# Varying a nanobody against Bphy_0213

The nanobody covered a mixed surface on the UPF0250 protein Bphy_0213 from *Paraburkholderia phymatum*: one face of a helix, the neighbouring strands and part of the N-terminal loop.

Target sequence: MSPVNESLIDFPCDFPIKVMGKSHPDFQTTIVEVIRQFDGGFDAERVEVRPSSGGNYTGLTVTVRALNREHLDDIYRALTGHPMVKVVL

Starting nanobody: ELQLVESGGGLVQAGGSLTVSCAASGFTISYDNMGWSRQAPGKERELVAYIDYKGKLFYEDTVKGRFTISRDNAKNTLYLQMNSLKPEDTAMYYCARRLVEHPYLIYWGQGTQVTVSG

Computed backbone of the complex, before any changes:
């Protein structure tokens, strides 16, 4: 069984990634630093910040310039492995 | 063909309980990352509960302690048990599959409506 329908993502593209972690004063800055290791042109002023309804988590939407599937996978892998990150969507 | 079919929604009184189900076909749910999201009218869809392929759990802060995500591999079905329901839990509840290798590929079900009257 194939687990995946054919992807329609046209690379390169601007791709929004939702990153959730426990609220922390350094969360946004830390995640931006991670992103910039993969996307040197990343525009940190376009980060959307959304606290959770309970206030214990912070959601970031970071829009990255994804060059190809492997590049996007590497970004997701780096975010998923980061200790401050609970969920990447 | 890949399908996610949610069921079990309905009208329930505040303080009550409800279980919603997501029957999956075309893939094995224990091999992928699975989750429940919800969307109230005029609001963005928000993650409610998540179980990754290794069994790691996440719950959104306002449902933690009240909601339980689980899966039955023999039935290839994902569940969300909702206890102590509040009117603010009213939403369309969606099952989602996220691929382990390509997490940006999300497959959504059609949703099941949960309405909590108070």
């Amino acid at each position: 069984m194939s687990p995946v329908n054919e992807s329609l993502i046209d690379f390169p593209c601007d791709f929004p990634i939702k990153v959730m972690g426990k609220s922390h004063p350094d969360f946004q800055t830390t995640i931006v630093e991670v992103i910039r290791q993969f996307d040197g042109g990343f525009d940190a002023e376009r980060v959307e910040v959304r606290p959770s309804s309970g206030g214990n988590y912070t959601g970031l939407t970071v829009t990255v310039r994804a060059l190809n599937r492997e590049h996007l996978d590497d970004i997701y892998r780096a975010l998923t492995g980061h200790p401050m990150v609970k969920v990447v969507l | 063909e890949l399908q996610l079919v949610e069921s079990g929604g309905g009208l329930v009184q505040a303080g009550g309980s409800l279980t919603v189900s997501c029957a999956a076909s075309g893939f094995t749910i224990s091999y992928d990352n699975m989750g429940w999201s919800r969307q109230a009218p005029g609001k963005e869809r928000e993650l409610v509960a998540y179980i990754d392929y290794k069994g790691k759990l996440f719950y959104e802060d306002t449902v933690k302690g009240r909601f339980t995500i689980s899966r039955d591999n023999a039935k290839n079905t994902l569940y969300l048990q909702m206890n102590s329901l509040k009117p603010e839990d009213t939403a369309m509840y969606y099952c989602a599959r996220r691929l382990v290798e390509h997490p940006y590929l999300i497959y959504w079900g059609q949703g099941t409506q949960v309405t909590v009257s108070g």

All structures and binding outcomes described here were computed, not measured. Residues are numbered sequentially along each chain, not by an antibody scheme. Each step was compared with the parent sequence, meaning the best design up to that point.

## 1. Histidine in place of Tyr104

In the binder's CDR3 loop, Tyr104 lay against the target's Ile9, Phe15, Leu72 and Tyr76 and hydrogen-bonded to its Asp73. Histidine was predicted to destabilize the complex. No reliable pose emerged, but the smaller, more polar ring may have suited this largely hydrophobic patch poorly.

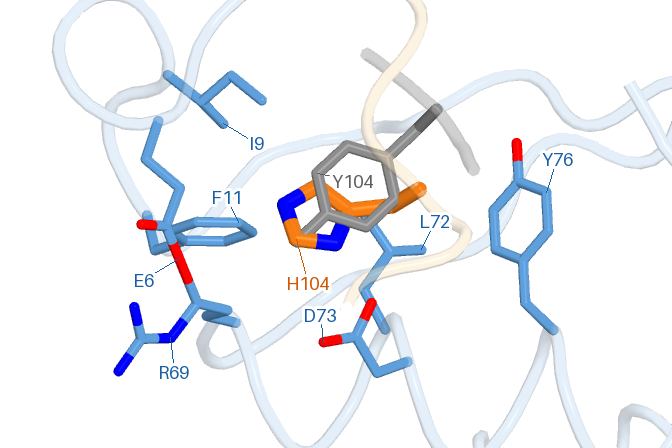
Histidine (orange) in place of Tyr104 (gray), with target residues including Ile9, Asp73 and Tyr76 (blue). In every panel, a dashed line is a polar contact in that particular model; some don't hold up in repeat predictions, and the text doesn't count them.

## 2. Tryptophan in place of Phe58

Phe58, in CDR2, rested on the target's strand residues Met20 and Val87. This substitution was also predicted to be destabilizing. The binder could not be placed with confidence, so crowding by the larger ring is only a guess.

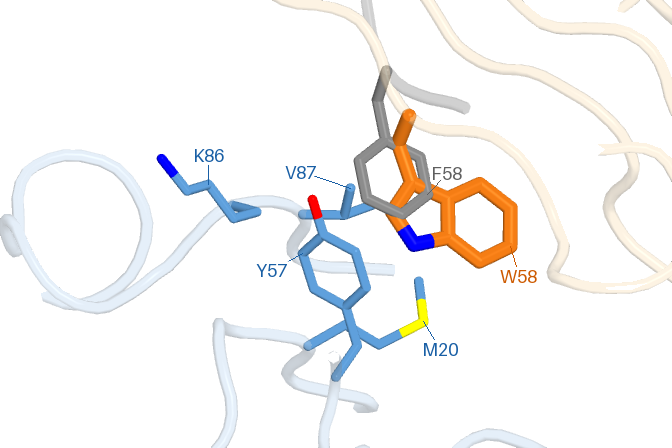
Tryptophan in place of Phe58, near target Met20, Tyr57 and Val87.

## 3. Glutamine in place of Arg98

Arg98, in CDR3, leaned on the target's Leu89. Glutamine was predicted to stabilize the complex greatly, and this variant became the parent sequence.

Gln98 hydrogen-bonded to the backbone of target Val88, while the binder's Asp61 gained contact with target Gly54. A shorter, neutral amide probably suited the strand's backbone better than a long, charged side chain.

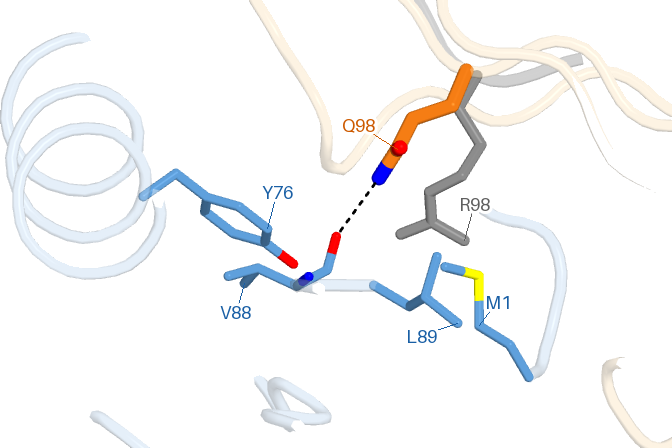
Glutamine in place of Arg98, near target Val88 and Leu89.

## 4. Aspartate in place of Lys56

Lys56, in CDR2, only grazed the target's Val85 and Lys86. Predicted stability hardly moved, and the parent sequence was kept. Asp56 made no lasting target contact, suggesting that charge mattered little at this edge.

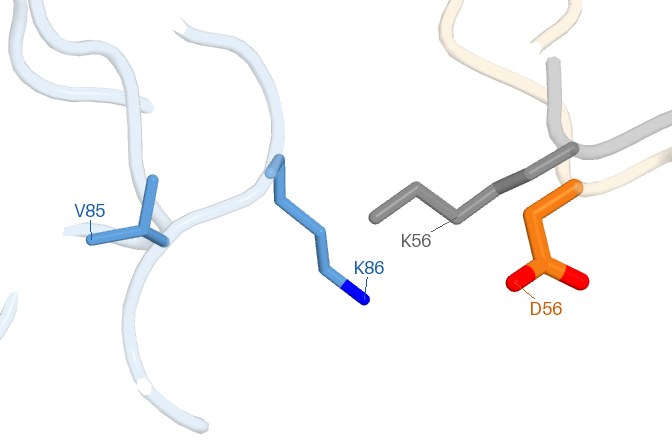
Aspartate in place of Lys56, near target Val85 and Lys86.

## 5. Asparagine in place of Tyr104

Tyr104 now touched the target's Arg69 as well as its earlier partners. Asparagine destabilized the modelled complex. It still reached target Phe15, Leu72 and Tyr76 and hydrogen-bonded to Arg69, but lost Ile9 and Asp73. It was probably too short to span the site.

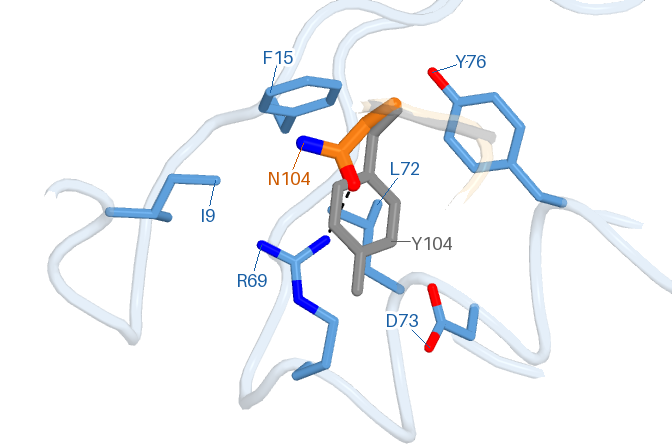
Asparagine in place of Tyr104, near target Phe15, Arg69 and Asp73.

## 6. Arginine in place of Ile106

Ile106, in CDR3, had no consistent partner on the target. Arginine was predicted to leave stability about the same and was not retained. It reached target Leu89, but the binder's Asp61 lost hydrogen bonds elsewhere, so gains and losses may have cancelled.

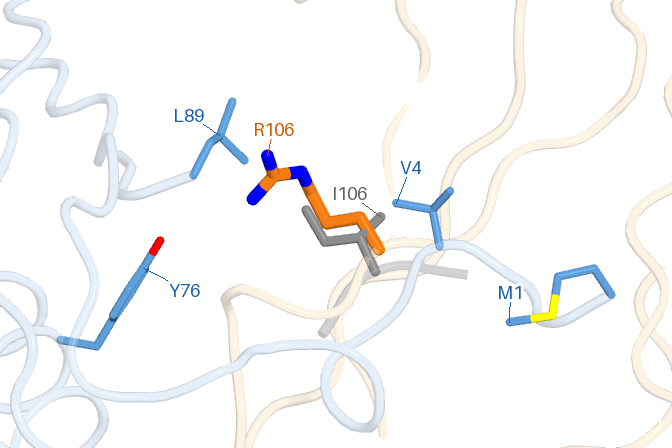
Arginine in place of Ile106, near target Val4, Tyr76 and Leu89.

## 7. Arginine in place of Tyr50, tyrosine in place of Leu105

The binder's Tyr50, in CDR2, touched target Val87, and its Leu105, in CDR3, touched target Glu6. Together the substitutions were predicted to stabilize the complex slightly, and both were carried forward.

The new arginine kept the Val87 contact. Tyr105 spread across the target's loop residues Val4, Asn5, Glu6 and Ile9, hydrogen-bonding to the Glu6 backbone and to Arg69 on the helix. That bridge was a plausible source of the gain, although this step alone could not separate the two substitutions.

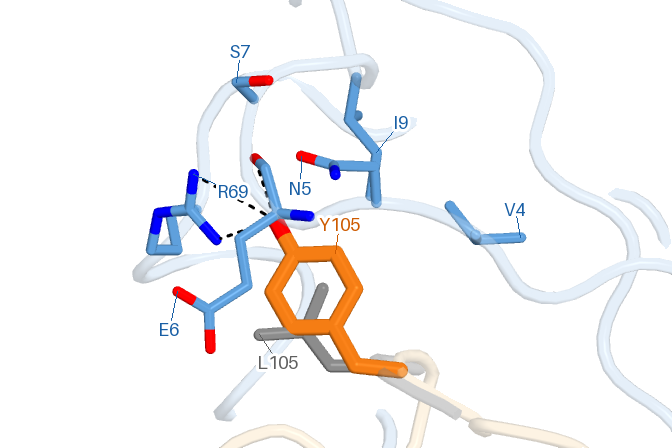
Tyrosine in place of Leu105, near target Glu6, Ile9 and Arg69.

## 8. Tyrosine in place of Arg50

The binder's Arg50, lying against target Val87, was changed back to tyrosine. A slight further stabilization was predicted, making this the parent sequence.

Tyrosine touched the same valine, so the contacts did not explain the difference, though an aromatic ring may suit a hydrophobic neighbour better. With position 50 restored, the gain since step 3 could be assigned to Tyr105.

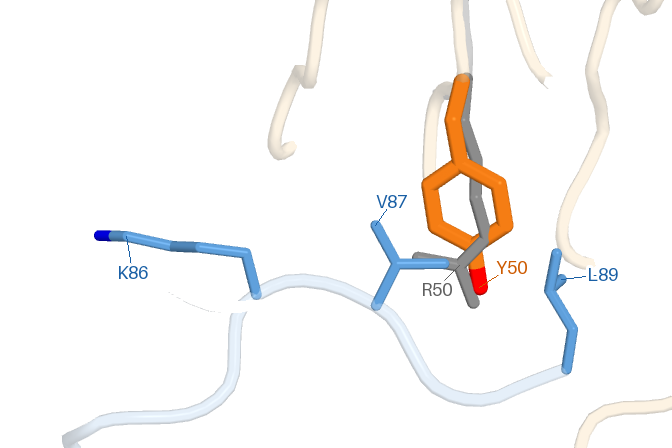
Tyrosine in place of the binder's Arg50, near target Lys86, Val87 and Leu89.

## 9. Glutamate in place of Tyr105

Tyr105 linked the target's Glu6 and Ile9 to its Arg69. With glutamate, the complex was predicted to be less stable. Glu105 formed a salt bridge with Arg69 but gave up the loop contacts, and the binder's Glu44 lost its salt bridge to target Arg50. The new charge pair apparently could not compensate.

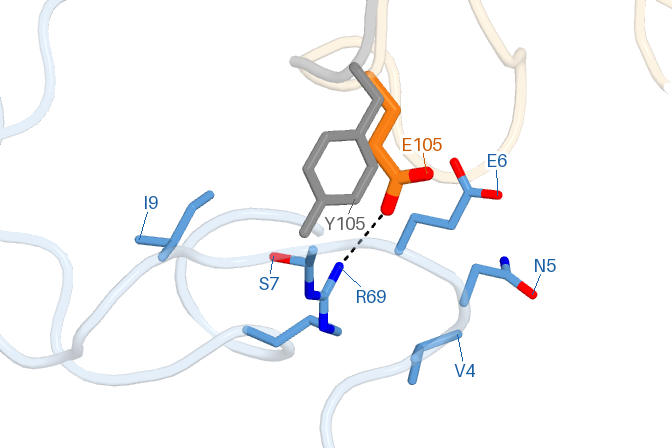
Glutamate in place of Tyr105, near target Glu6, Ile9 and Arg69.

## 10. Valine in place of Phe58, tryptophan in place of Tyr104

Phe58 now touched target Tyr57 and Val87, while Tyr104 occupied its site against the helix. The pair was predicted to destabilize the complex severely.

Val58 kept only Val87. Trp104 retained most of tyrosine's partners, including the hydrogen bond to target Asp73, but neighbouring Tyr105 lost its bond to target Arg69. Lost packing at one position, excess bulk at the other, or both could have been responsible.

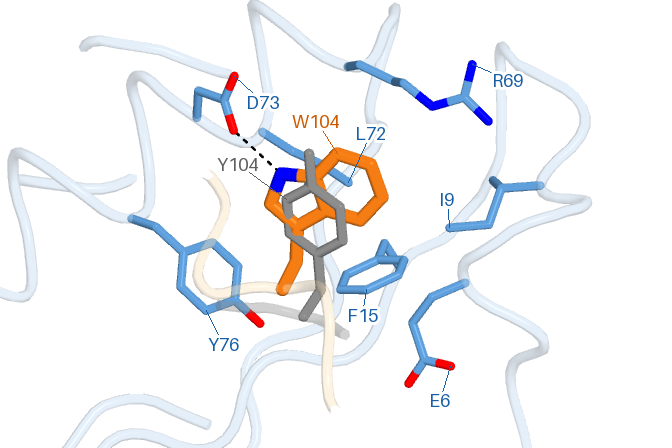
Tryptophan in place of Tyr104, near target Phe15, Asp73 and Tyr76.

## 11. Leucine in place of Tyr50, valine in place of Tyr104

These tyrosines met the target at Val87 and around Phe15 and Tyr76, respectively. The prediction was a large destabilization. Without a dependable pose, contacts could not be compared. Removing both rings probably cost packing, but their shares were unresolved.

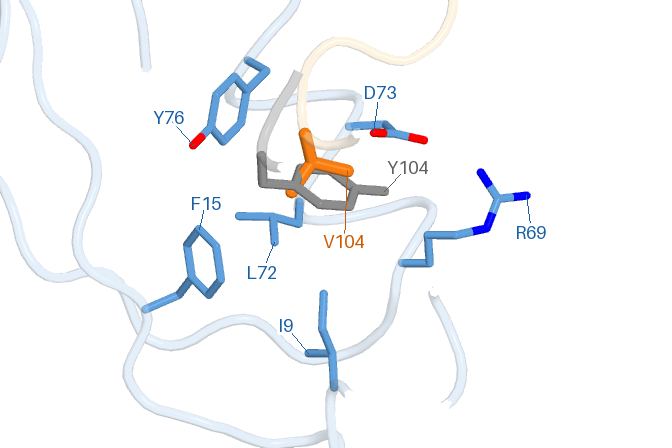
Valine in place of Tyr104, near target Phe15, Leu72 and Tyr76.

## 12. Histidine in place of Tyr104

The substitution from step 1 recurred, now alongside Gln98 and Tyr105, with Tyr104 still spanning target Ile9 and the helix. It was predicted to destabilize the complex greatly. His104 hydrogen-bonded to target Asp73 but no longer reached Ile9, suggesting that the bond was insufficient without tyrosine's hydrophobic coverage.

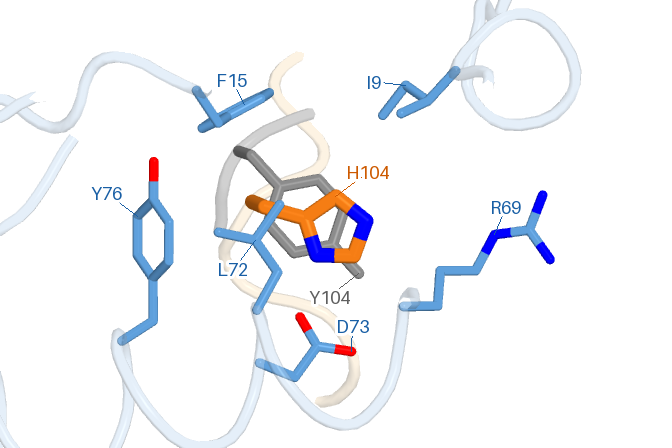
Histidine in place of Tyr104, near target Ile9, Phe15 and Asp73.

## 13. Arginine in place of His102

His102, in CDR3, hydrogen-bonded to target Asp73. Arginine made little difference to computed stability and was not kept. It formed a salt bridge with Asp73 but also approached the target's positively charged Arg69, so repulsion may have offset attraction.

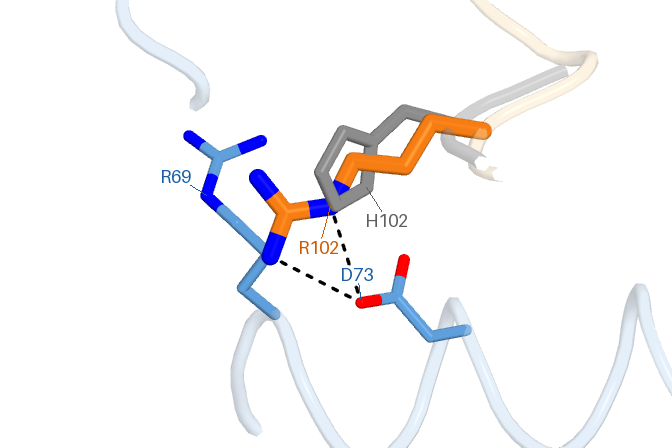
Arginine in place of His102, near target Arg69 and Asp73.

## 14. Leucine in place of Tyr50

Tyr50, resting on target Val87, was this time replaced alone. Leucine was predicted to destabilize the complex. It made no persistent target contact, and the binder's Leu47 also lost Val87. Hydrophobic character without sufficient reach was seemingly not enough.

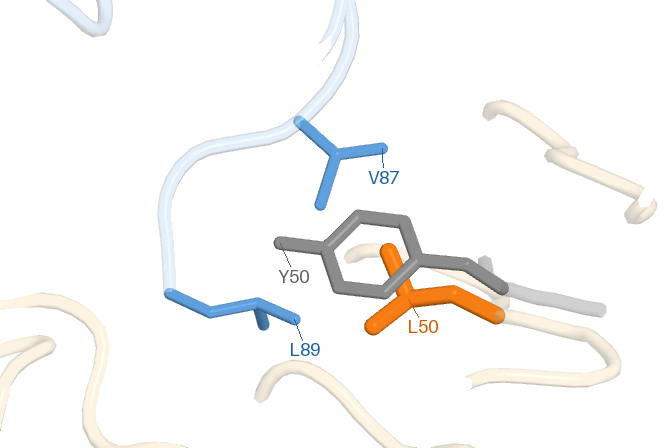
Leucine in place of Tyr50, near target Val87 and Leu89.

## 15. Lysine in place of Ser30

Ser30, in CDR1, had no regular contact with the target. The modelled complex was about as stable as before, so the parent sequence stood. Lys30 found no partner either, probably because it lay outside the interface.

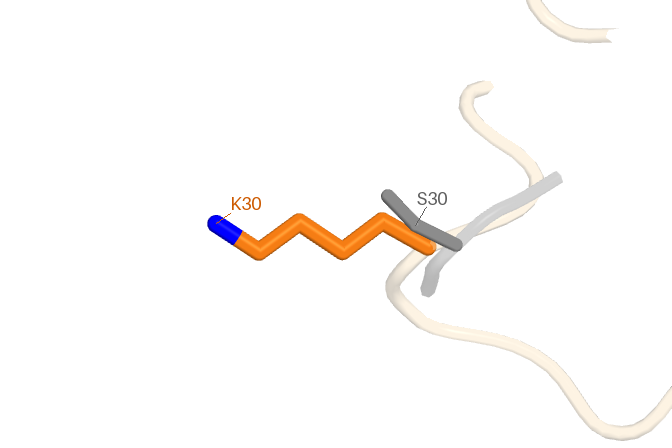
Lysine in place of Ser30, with no target residue near enough to draw.

## 16. Arginine in place of His102, leucine in place of Tyr105

His102 bonded to target Asp73, and Tyr105 contacted target Glu6, Ile9 and Arg69. The combination was predicted to be roughly neutral and was not carried forward.

Leu105 touched only Glu6, while Arg102 formed salt bridges with both Glu6 and Asp73, still close to Arg69. The additional bridge may have made up for the missing tyrosine.

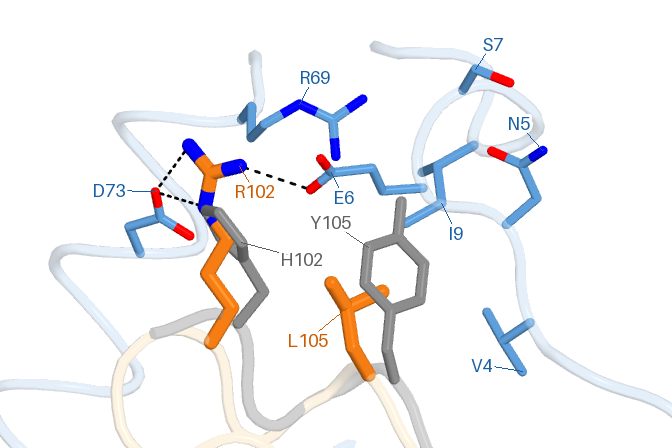
Leucine in place of Tyr105 and arginine in place of His102, near target Glu6, Arg69 and Asp73.

## 17. Phenylalanine in place of Tyr59

Tyr59, in CDR2, just brushed the target's Tyr57. Predicted stability was essentially unchanged, and tyrosine stayed. Phe59 made no sustained contact, so the hydroxyl had probably contributed little.

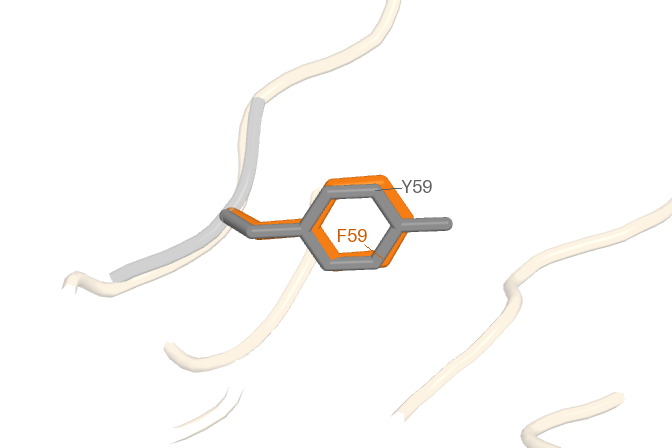
Phenylalanine in place of Tyr59, with no target residue close enough to show.

## What this target wants from a binder

The best design came from step 8, with glutamine in place of Arg98 and tyrosine in place of Leu105. It was predicted to form a far more stable complex than the starting nanobody, with moderate confidence in the modelled interface.

Final nanobody: ELQLVESGGGLVQAGGSLTVSCAASGFTISYDNMGWSRQAPGKERELVAYIDYKGKLFYEDTVKGRFTISRDNAKNTLYLQMNSLKPEDTAMYYCARQLVEHPYYIYWGQGTQVTVSG

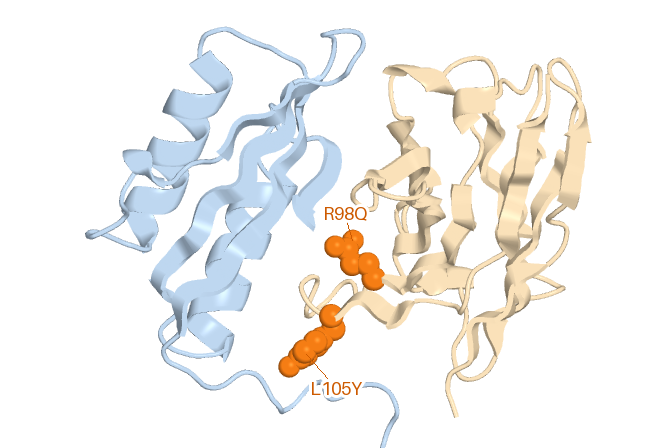
The final complex, with the target pale blue, the binder pale orange, and Gln98 and Tyr105 as orange spheres.

The predictions favored an interface centred on CDR3. At binder position 104, tyrosine combined hydrophobic packing with a hydrogen bond to target Asp73, and every variant that replaced it fared worse. Position 98 preferred a neutral amide able to bond to the target's Val88 backbone. Position 105 benefited from a tyrosine joining the target's loop and helix, although leucine was tolerated alongside Arg102. Either histidine or arginine at 102 could engage target Asp73.

Along the target's strands, the predictions favored keeping the binder's aromatic Tyr50 and Phe58 against Val87. The framework also took part, with Glu44 pairing with target Arg50 and Asp61 bonding to the target loop from Ser52 to Asn56, though neither was varied.

The substitutions to avoid were smaller polar residues at 104, glutamate at 105, tryptophan at 58, and leucine or, more mildly, arginine at 50. Those tried at 30, 56, 59 and 106 offered no predicted advantage.